User: The target is an N-acetyltransferase domain-containing protein from Thermoprotei: MESLEEDSSSLLKVRVRIATPTDKLAVVRILRKSFTGSYRYWSIRDMDETLVLVAELGNRVVGVAEVYTSFVEGYGKVGVVYFLAVDREYRGMGIGRTLVLEAEKLFKRERCLYSAASTVASNTASQRLFRSLGYSLFTRENRVYWDLVDALSAYEDDVVMAKKL

The starting binder is a nanobody: QVQLVETGGGLVQPGGSLRLSCTASGFNLGAGIMTWYRQAPGKQRELVAVIYSQFDLNNYTDSVRGRFTISRDNTKNMVYLQMNSLKPEDTAVYYCNVWYYDSWGQGTQVTVSS

Structure prediction before any mutation:
């Protein structure tokens, strides 16, 4: 039994785990609130073809990442953070950062050489997050964007973000 | 369309073992998430095990953890459920499915009887 210490034992901790089918409603709820249009459609449709990670505070699911791997000539095995969504009321608590770091651990275990994601130019929050985690950003003017866009399914996105693992 | 065929059920004594097999045509098992569910008479269908095809990961409901093992063979497009130390409460029709898919095959009956 751990007693309550004034500073350390009362802090809520973000825990990341692999989703199970019982998380389906909570995951869909976050995705629907986070995305519109084609992003909403694909984020929900592709849940059964990606590994879904959930972030919890207490017993509440507050964040989602959908990840997969793909082989890319010239890059080897690339881990892809396909969709990343944090419940709006829980943003600013490092949940997105924690989800990406846990995905990177899985990618390293799967022997991925790179971790990559993509987003639109107007999504500066996502770009700042990935840059803070050591990702380099590439626009359509850069060869890296075109090298990765197919594997990332990123044709509607303006920015590819990639990090050597 | 996804077509799901479960095999390998049967009658077994408590403590025995069975291996269930699942084939899923129209779905890429190498990319997807496959599940096993079971349904006992008069009860709701419940999750038993899940396998995440792109990662060497799986998970189980608490009542079967340590006794059941989910696995896959991508060369045969098959998913398996190895069931050891079977108990009467494991008696059910067992179904495989895709994580998001709402259609079901006929299942395979497992009966554990002393």
């Amino acid at each position: 039994m751990e007693s309550l210490e004034e500073d350390s034992s009362s802090l809520l901790k973000v825990r990341v785990r692999i989703a199970t089918p019982t998380d389906k409603l909570a995951v869909v709820r976050i995705l629907r609130k986070s995305f519109t249009g084609s992003y909403r459609y694909w984020s929900i449709r592709d849940m059964d073809e990606t590994l879904v990670l959930v972030a919890e505070l207490g017993n509440r699911v507050v964040g989602v990442a959908e990840v997969y791997t793909s082989f890319v000539e010239g890059y080897g095995k690339v881990g892809v953070v396909y969709f990343l969504a944090v419940d709006r009321e829980y943003r600013g608590m490092g949940i997105g950062r924690t989800l990406v770091l846990e995905a990177e651990k899985l990618f390293k275990r799967e022997r991925c050489l790179y971790s990559a994601a993509s987003t639109v130019a107007s999504n500066t929050a996502s770009q700042r997050l990935f840059r803070s985690l050591g990702y380099s950003l590439f626009t359509r003017e850069n060869r890296v964007y075109w090298d990765l866009v197919d594997a990332l399914s990123a044709y509607e996105d303006d920015v590819v973000m990639a990090k050597k693992l | 369309q996804v077509q799901l065929v479960e095999t390998g059920g049967g009658l077994v004594q408590p403590g025995g073992s069975l291996r269930l097999s699942c084939t899923a045509s129209g779905f890429n098992l190498g990319a997807g998430i496959m599940t096993w569910y079971r349904q006992a008479p008069g009860k709701q269908r419940e999750l038993v095990a899940v396998i995440y095809s792109q990662f060497d990961l799986n998970n189980y409901t608490d009542s079967v953890r340590g006794r059941f093992t989910i696995s896959r063979d991508n060369t045969k497009n098959m998913v398996y459920l190895q069931m050891n130390s079977l108990k009467p409460e494991d008696t059910a029709v067992y179904y495989c499915n895709v994580w998001y898919y709402d259609s079901w095959g006929q299942g395979t009956q497992v009966t554990v009887s002393s």

How does it sit?

Reply: Numbering runs sequentially along each chain, without an antibody scheme. In the binder's CDR2, Y52 lies against target I18 and L51, and F55 against a largely hydrophobic patch including L51, V67 and Y68. In CDR3, W99 and Y100 cover the target around P21, K24 and D48. All structures and binding outcomes here are computed, not measured.

User: What does Y52→L + D56→E do to the binder?

Reply: Predicted affinity falls, so the starting design remains the parent. Y52 touched target I18 and L51 and hydrogen-bonded to A19's backbone, while D56's backbone bonded to E110. The variant has no reliable placement, leaving the cause unclear.

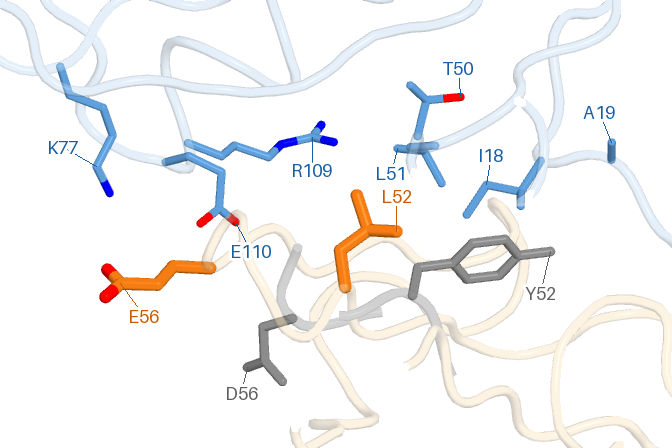
Y52→L + D56→E near target I18, L51 and E110, with old side chains gray, new ones orange and target residues blue. The close-ups each come from a single predicted structure, whose polar contacts are dashed; the text counts only contacts that most of the models share.

User: And D56→S?

Reply: It ranks far higher and becomes the parent. Serine keeps the backbone hydrogen bond to target E110 and adds one through its hydroxyl. Replacing a negative charge beside that glutamate with a hydrogen-bond donor probably relieves repulsion too.

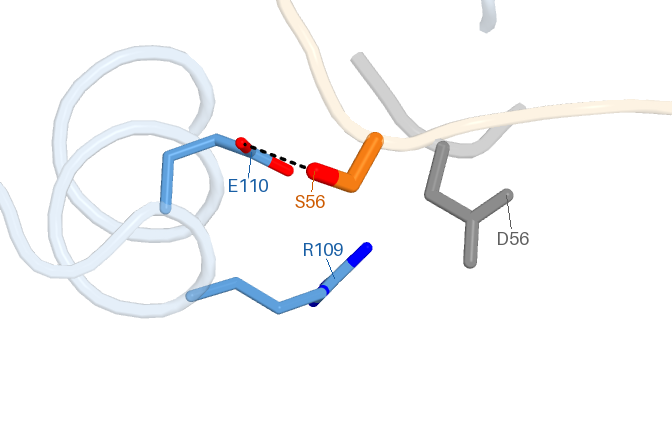
D56→S beside target R109 and E110.

User: What about Y100→W in CDR3?

Reply: This is predicted to boost binding, and is carried forward. Tryptophan retains target P21, K24 and M47, gives up D48, and reaches A19, T20 and V52. It also hydrogen-bonds to M47's backbone. The broader ring plausibly covers this surface better.

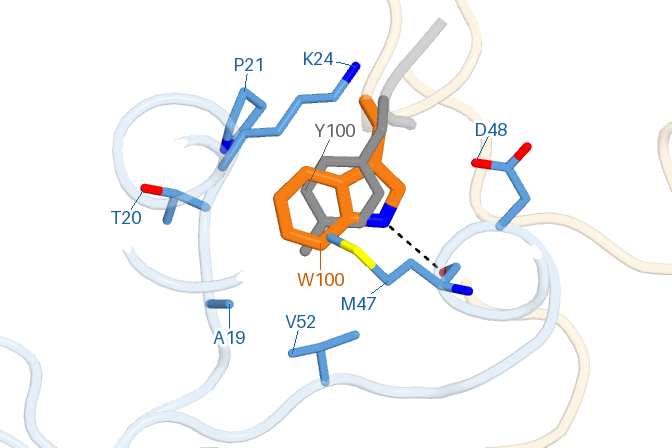
Y100→W among target A19, P21, K24, M47 and V52.

User: How does Q54→T fare?

Reply: It ranks lower and is dropped. Glutamine bonded to the backbone of target T69; threonine keeps that link and adds further hydrogen bonds to T69. Binder L57 loses target L106, which may offset them, but the contacts give no clear explanation.

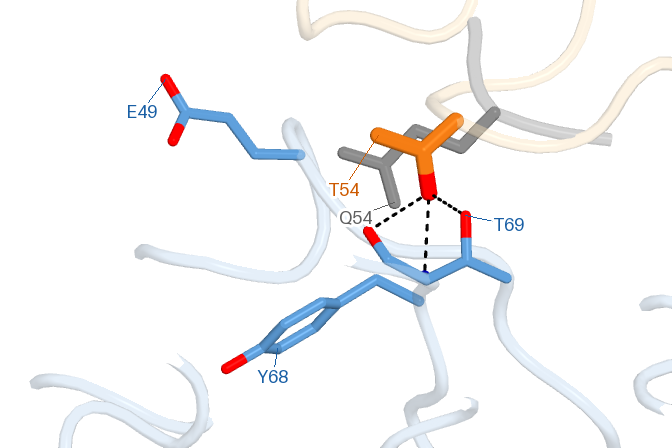
Q54→T near target E49, Y68 and T69.

User: What happens with Y52→W + Y101→F?

Reply: The pair is predicted to destabilize the complex, so the parent stays. W52 meets the same target I18 and L51 as tyrosine, and F101 rests on D48, which Y101 only grazed. Binder L57 again loses L106. The extra bulk at 52 finds no new partner, though neither change is isolated.

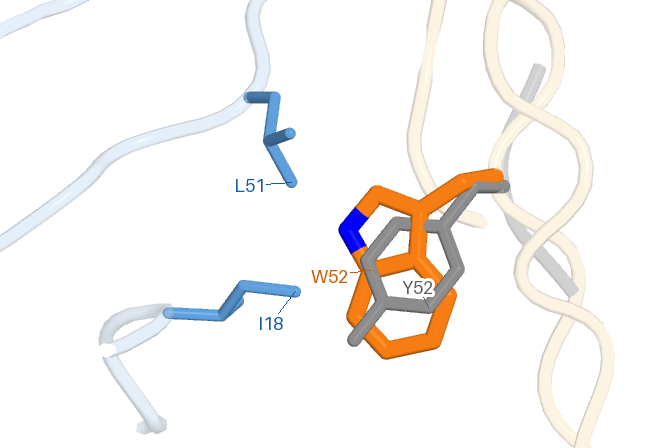
Y52→W beside target I18 and L51.

User: And G32→D + F55→L + L57→V?

Reply: By the model, this is far less likely to bind, and it is discarded. No dependable pose emerges. In the parent, G32 brushes target D48, F55 fills the hydrophobic patch, and L57 touches L51 and L106. Aspartate might repel D48, and the smaller side chains might leave gaps.

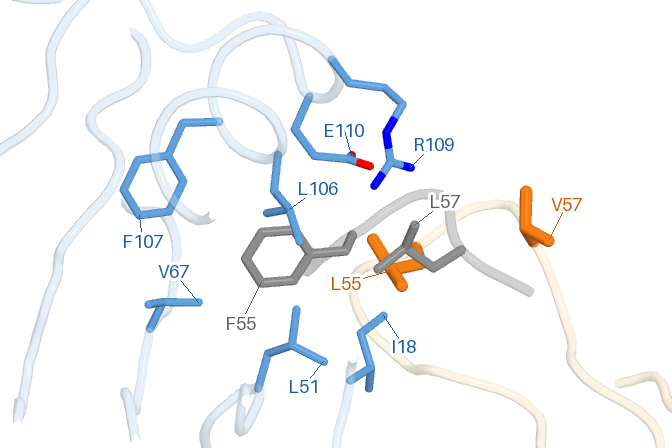
F55→L + L57→V near target L51, V67, L106 and F107.

User: What does Y52→F + F55→Q give?

Reply: Predicted affinity falls sharply, and the parent stands. F52 trades target I18 for T50, while polar Q55 only skims T69, abandoning the patch. The binder shifts and loses hydrogen bonds to target A19, T69 and E110, suggesting that the original rings help hold it in place.

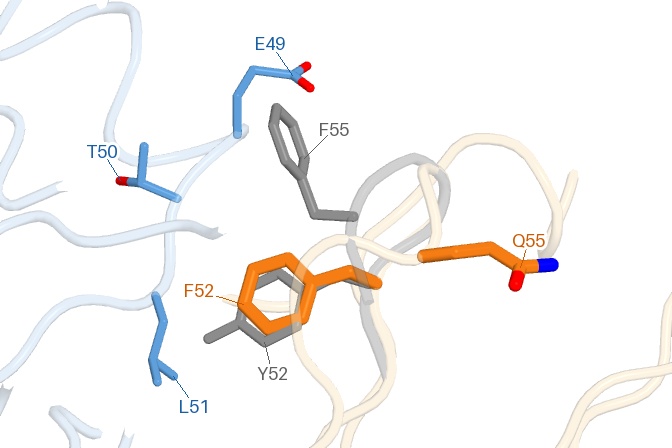
Y52→F + F55→Q near target E49, T50 and L51, with the old binder laid onto the new pose.

User: How about L57→E?

Reply: It is predicted to diminish binding greatly and is rejected. Leucine lay against target L51 and L106, whereas glutamate hardly reaches E110, and binder F55 loses target F107. A carboxylate probably suits neither those leucines nor the nearby acid.

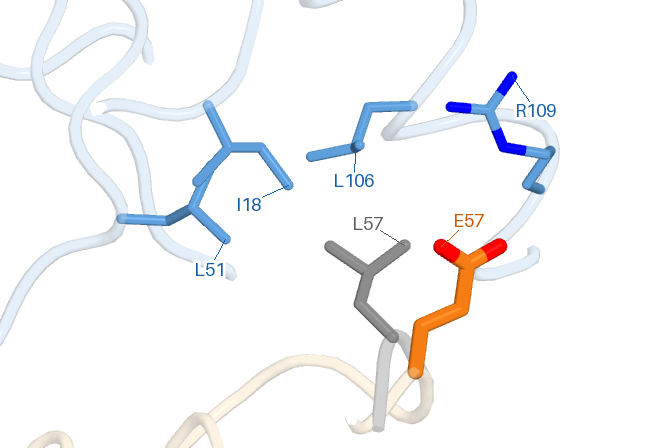
L57→E near target I18, L51, L106 and R109.

User: And F55→I?

Reply: The design ranks lower, so F55 stays. Isoleucine keeps target L51 and E110 but loses V67, Y68, T69, L106 and F107. Being hydrophobic seems insufficient: the short, branched side chain lacks the ring's reach.

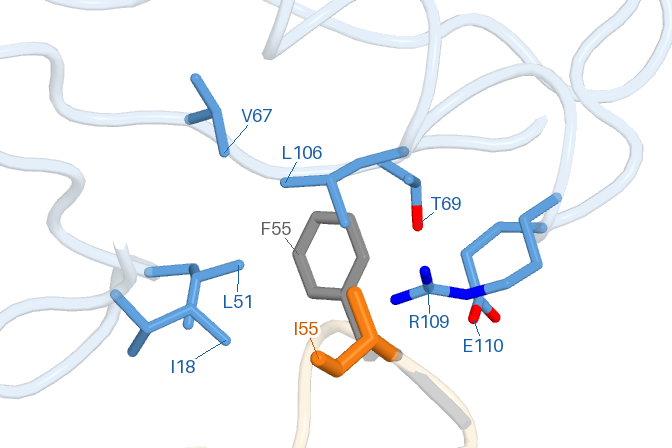
F55→I near target L51, V67, T69, L106 and E110.

User: What comes of A31→R + Q54→R + W99→F?

Reply: Predicted affinity rises, making this the parent. Where A31 scarcely met the target, R31 forms a salt bridge with E49. R54 still bonds to T69, now also bonding to E49's backbone and lying along Y68. F99 keeps T20 and P21 but loses tryptophan's bond to A19. Binder I33 gains a backbone bond with target D48. Positive charge plausibly suits this acidic stretch, though no single change can take the credit.

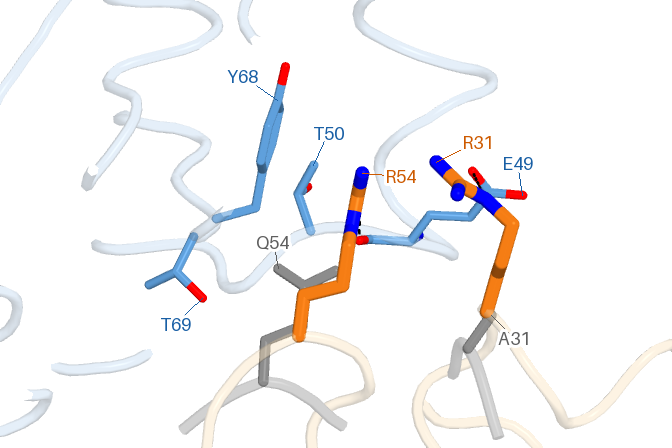
A31→R + Q54→R around target E49, T50, Y68 and T69.

User: And R31→K + Y52→L + R54→Y?

Reply: This combination is predicted to destabilize the complex and is set aside. K31 touches target E49 without the salt bridge, L52 keeps L51 but loses I18, and Y54 lies on Y68 and T69 without bonding to E49. Any of these losses could contribute.

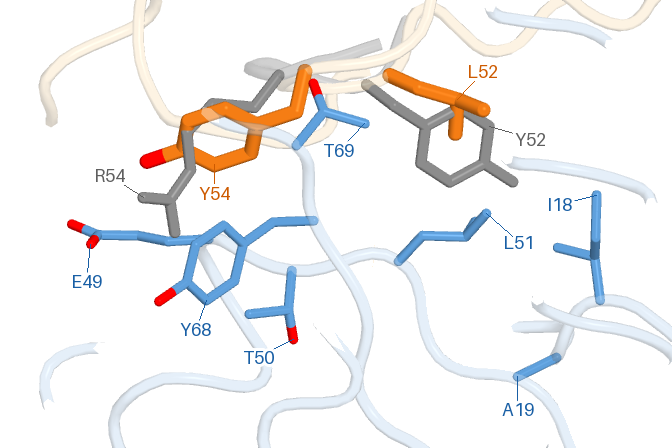
Y52→L + R54→Y near target I18, E49, L51 and Y68.

User: How does R54→A + L57→F + F99→R do?

Reply: It ranks far lower, leaving the parent in place. A54 retains only the backbone bond to target T69. F57 reaches I18 and L106 but loses the backbone bond to E110. R99 bonds to A19's backbone instead of covering T20 and P21. The new contacts apparently fail to repay the losses.

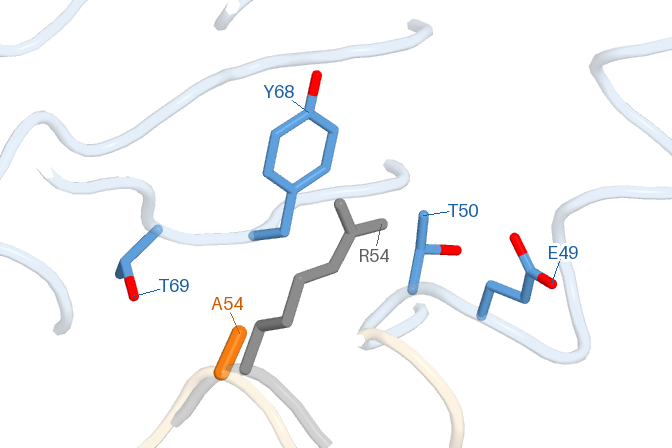
R54→A near target E49, Y68 and T69.

User: What about Y52→F + F55→D + F99→L?

Reply: The model finds it much less likely to bind, and it is not kept. It cannot be placed with confidence. The parent's rings cover target I18 and L51, the hydrophobic patch, and T20 and P21. Putting aspartate in that patch, beside E110, is a plausible culprit.

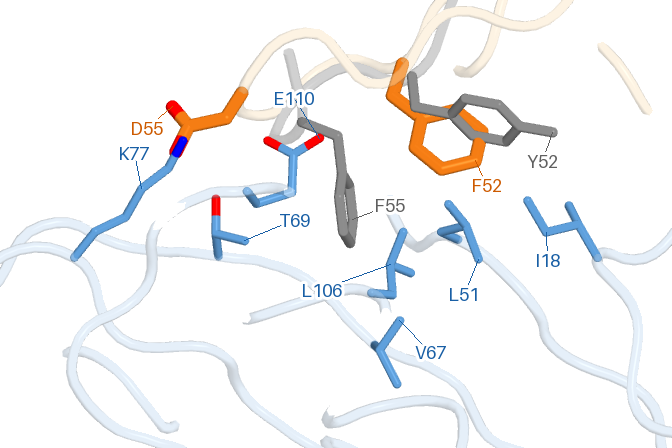
Y52→F + F55→D near target I18, L51, V67 and E110, with the variant laid onto the earlier design's pose.

User: And F99→L alone?

Reply: That is predicted to diminish binding, so F99 remains. Leucine holds target P21 but loses T20. A flat aromatic face probably covers the two better.

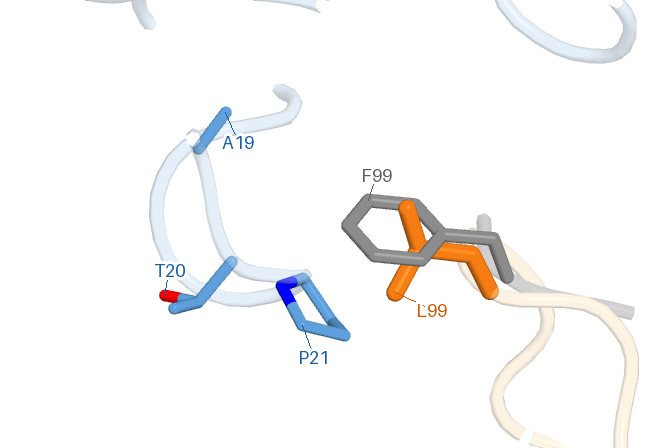
F99→L beside target A19, T20 and P21.

User: What does G32→L + W100→F do?

Reply: It is predicted to stabilize the complex and becomes the parent. L32 rests against target D48, which glycine only brushed. F100 loses A19 and the bond to M47, but keeps P21, K24, M47 and V52, and adds contact and a backbone bond with D48. Binder V98 also regains D48. A closer fit there may explain the joint gain.

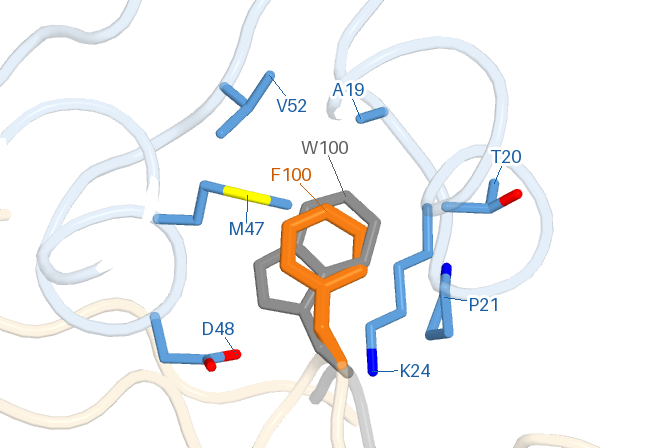
W100→F among target P21, K24, M47, D48 and V52.

User: And F55→M + F100→Y?

Reply: Predicted affinity is about level, and the parent is retained. Long, flexible methionine keeps phenylalanine's partners except target V67. Y100 loses target D48 and V52, while binder I33, S53 and R54 gain contacts with D48, E49 and T69, respectively, perhaps compensating.

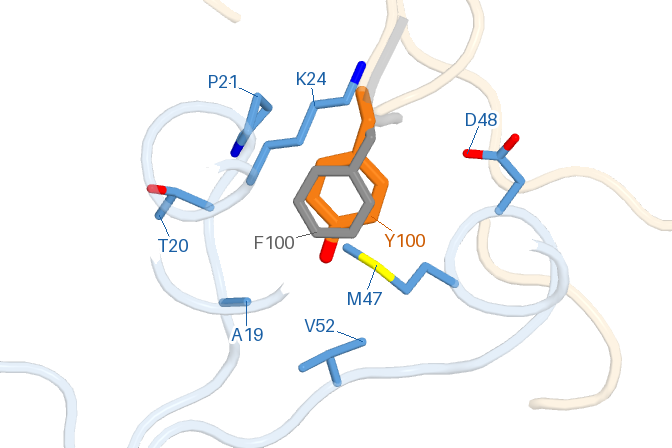
F100→Y near target P21, K24, M47, D48 and V52.

User: Which design comes out best?

Reply: The one from round 15, ranking far above the start with a confidently predicted interface. It carries A31→R + G32→L + Q54→R + D56→S + W99→F + Y100→F: QVQLVETGGGLVQPGGSLRLSCTASGFNLGRLIMTWYRQAPGKQRELVAVIYSRFSLNNYTDSVRGRFTISRDNTKNMVYLQMNSLKPEDTAVYYCNVFFYDSWGQGTQVTVSS

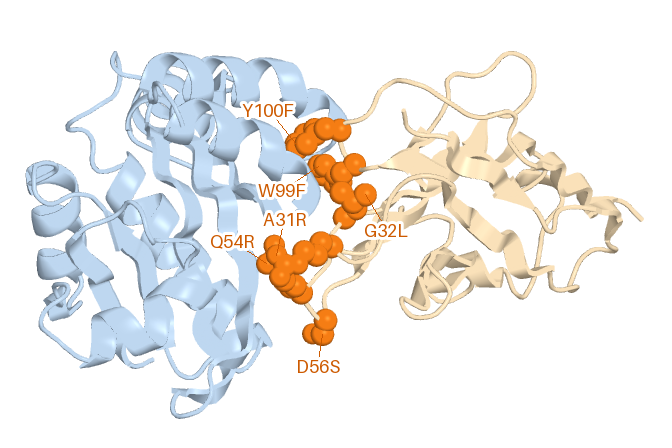
The final complex, with the target pale blue, the binder pale orange and side chains differing from the start as orange spheres.

User: So what does this target want from a binder?

Reply: The predictions favor a large hydrophobic side chain at binder 55, spanning target L51, V67, Y68 and L106. Phenylalanine serves, and methionine may. They favor serine at 56 to bond with target E110, and aromatic rings at 99 and 100 over T20, P21, K24 and M47. Keep Y52 against target I18 and L51, although its replacements only appear alongside other changes. Arginines at 31 and 54 and leucine at 32 suit target D48 and E49, again on evidence from combinations.

Avoid acids at binder 55 to 57, near target E110, and short or polar replacements for F55. Extra hydrogen bonds alone, as with T54, do not ensure better predicted binding.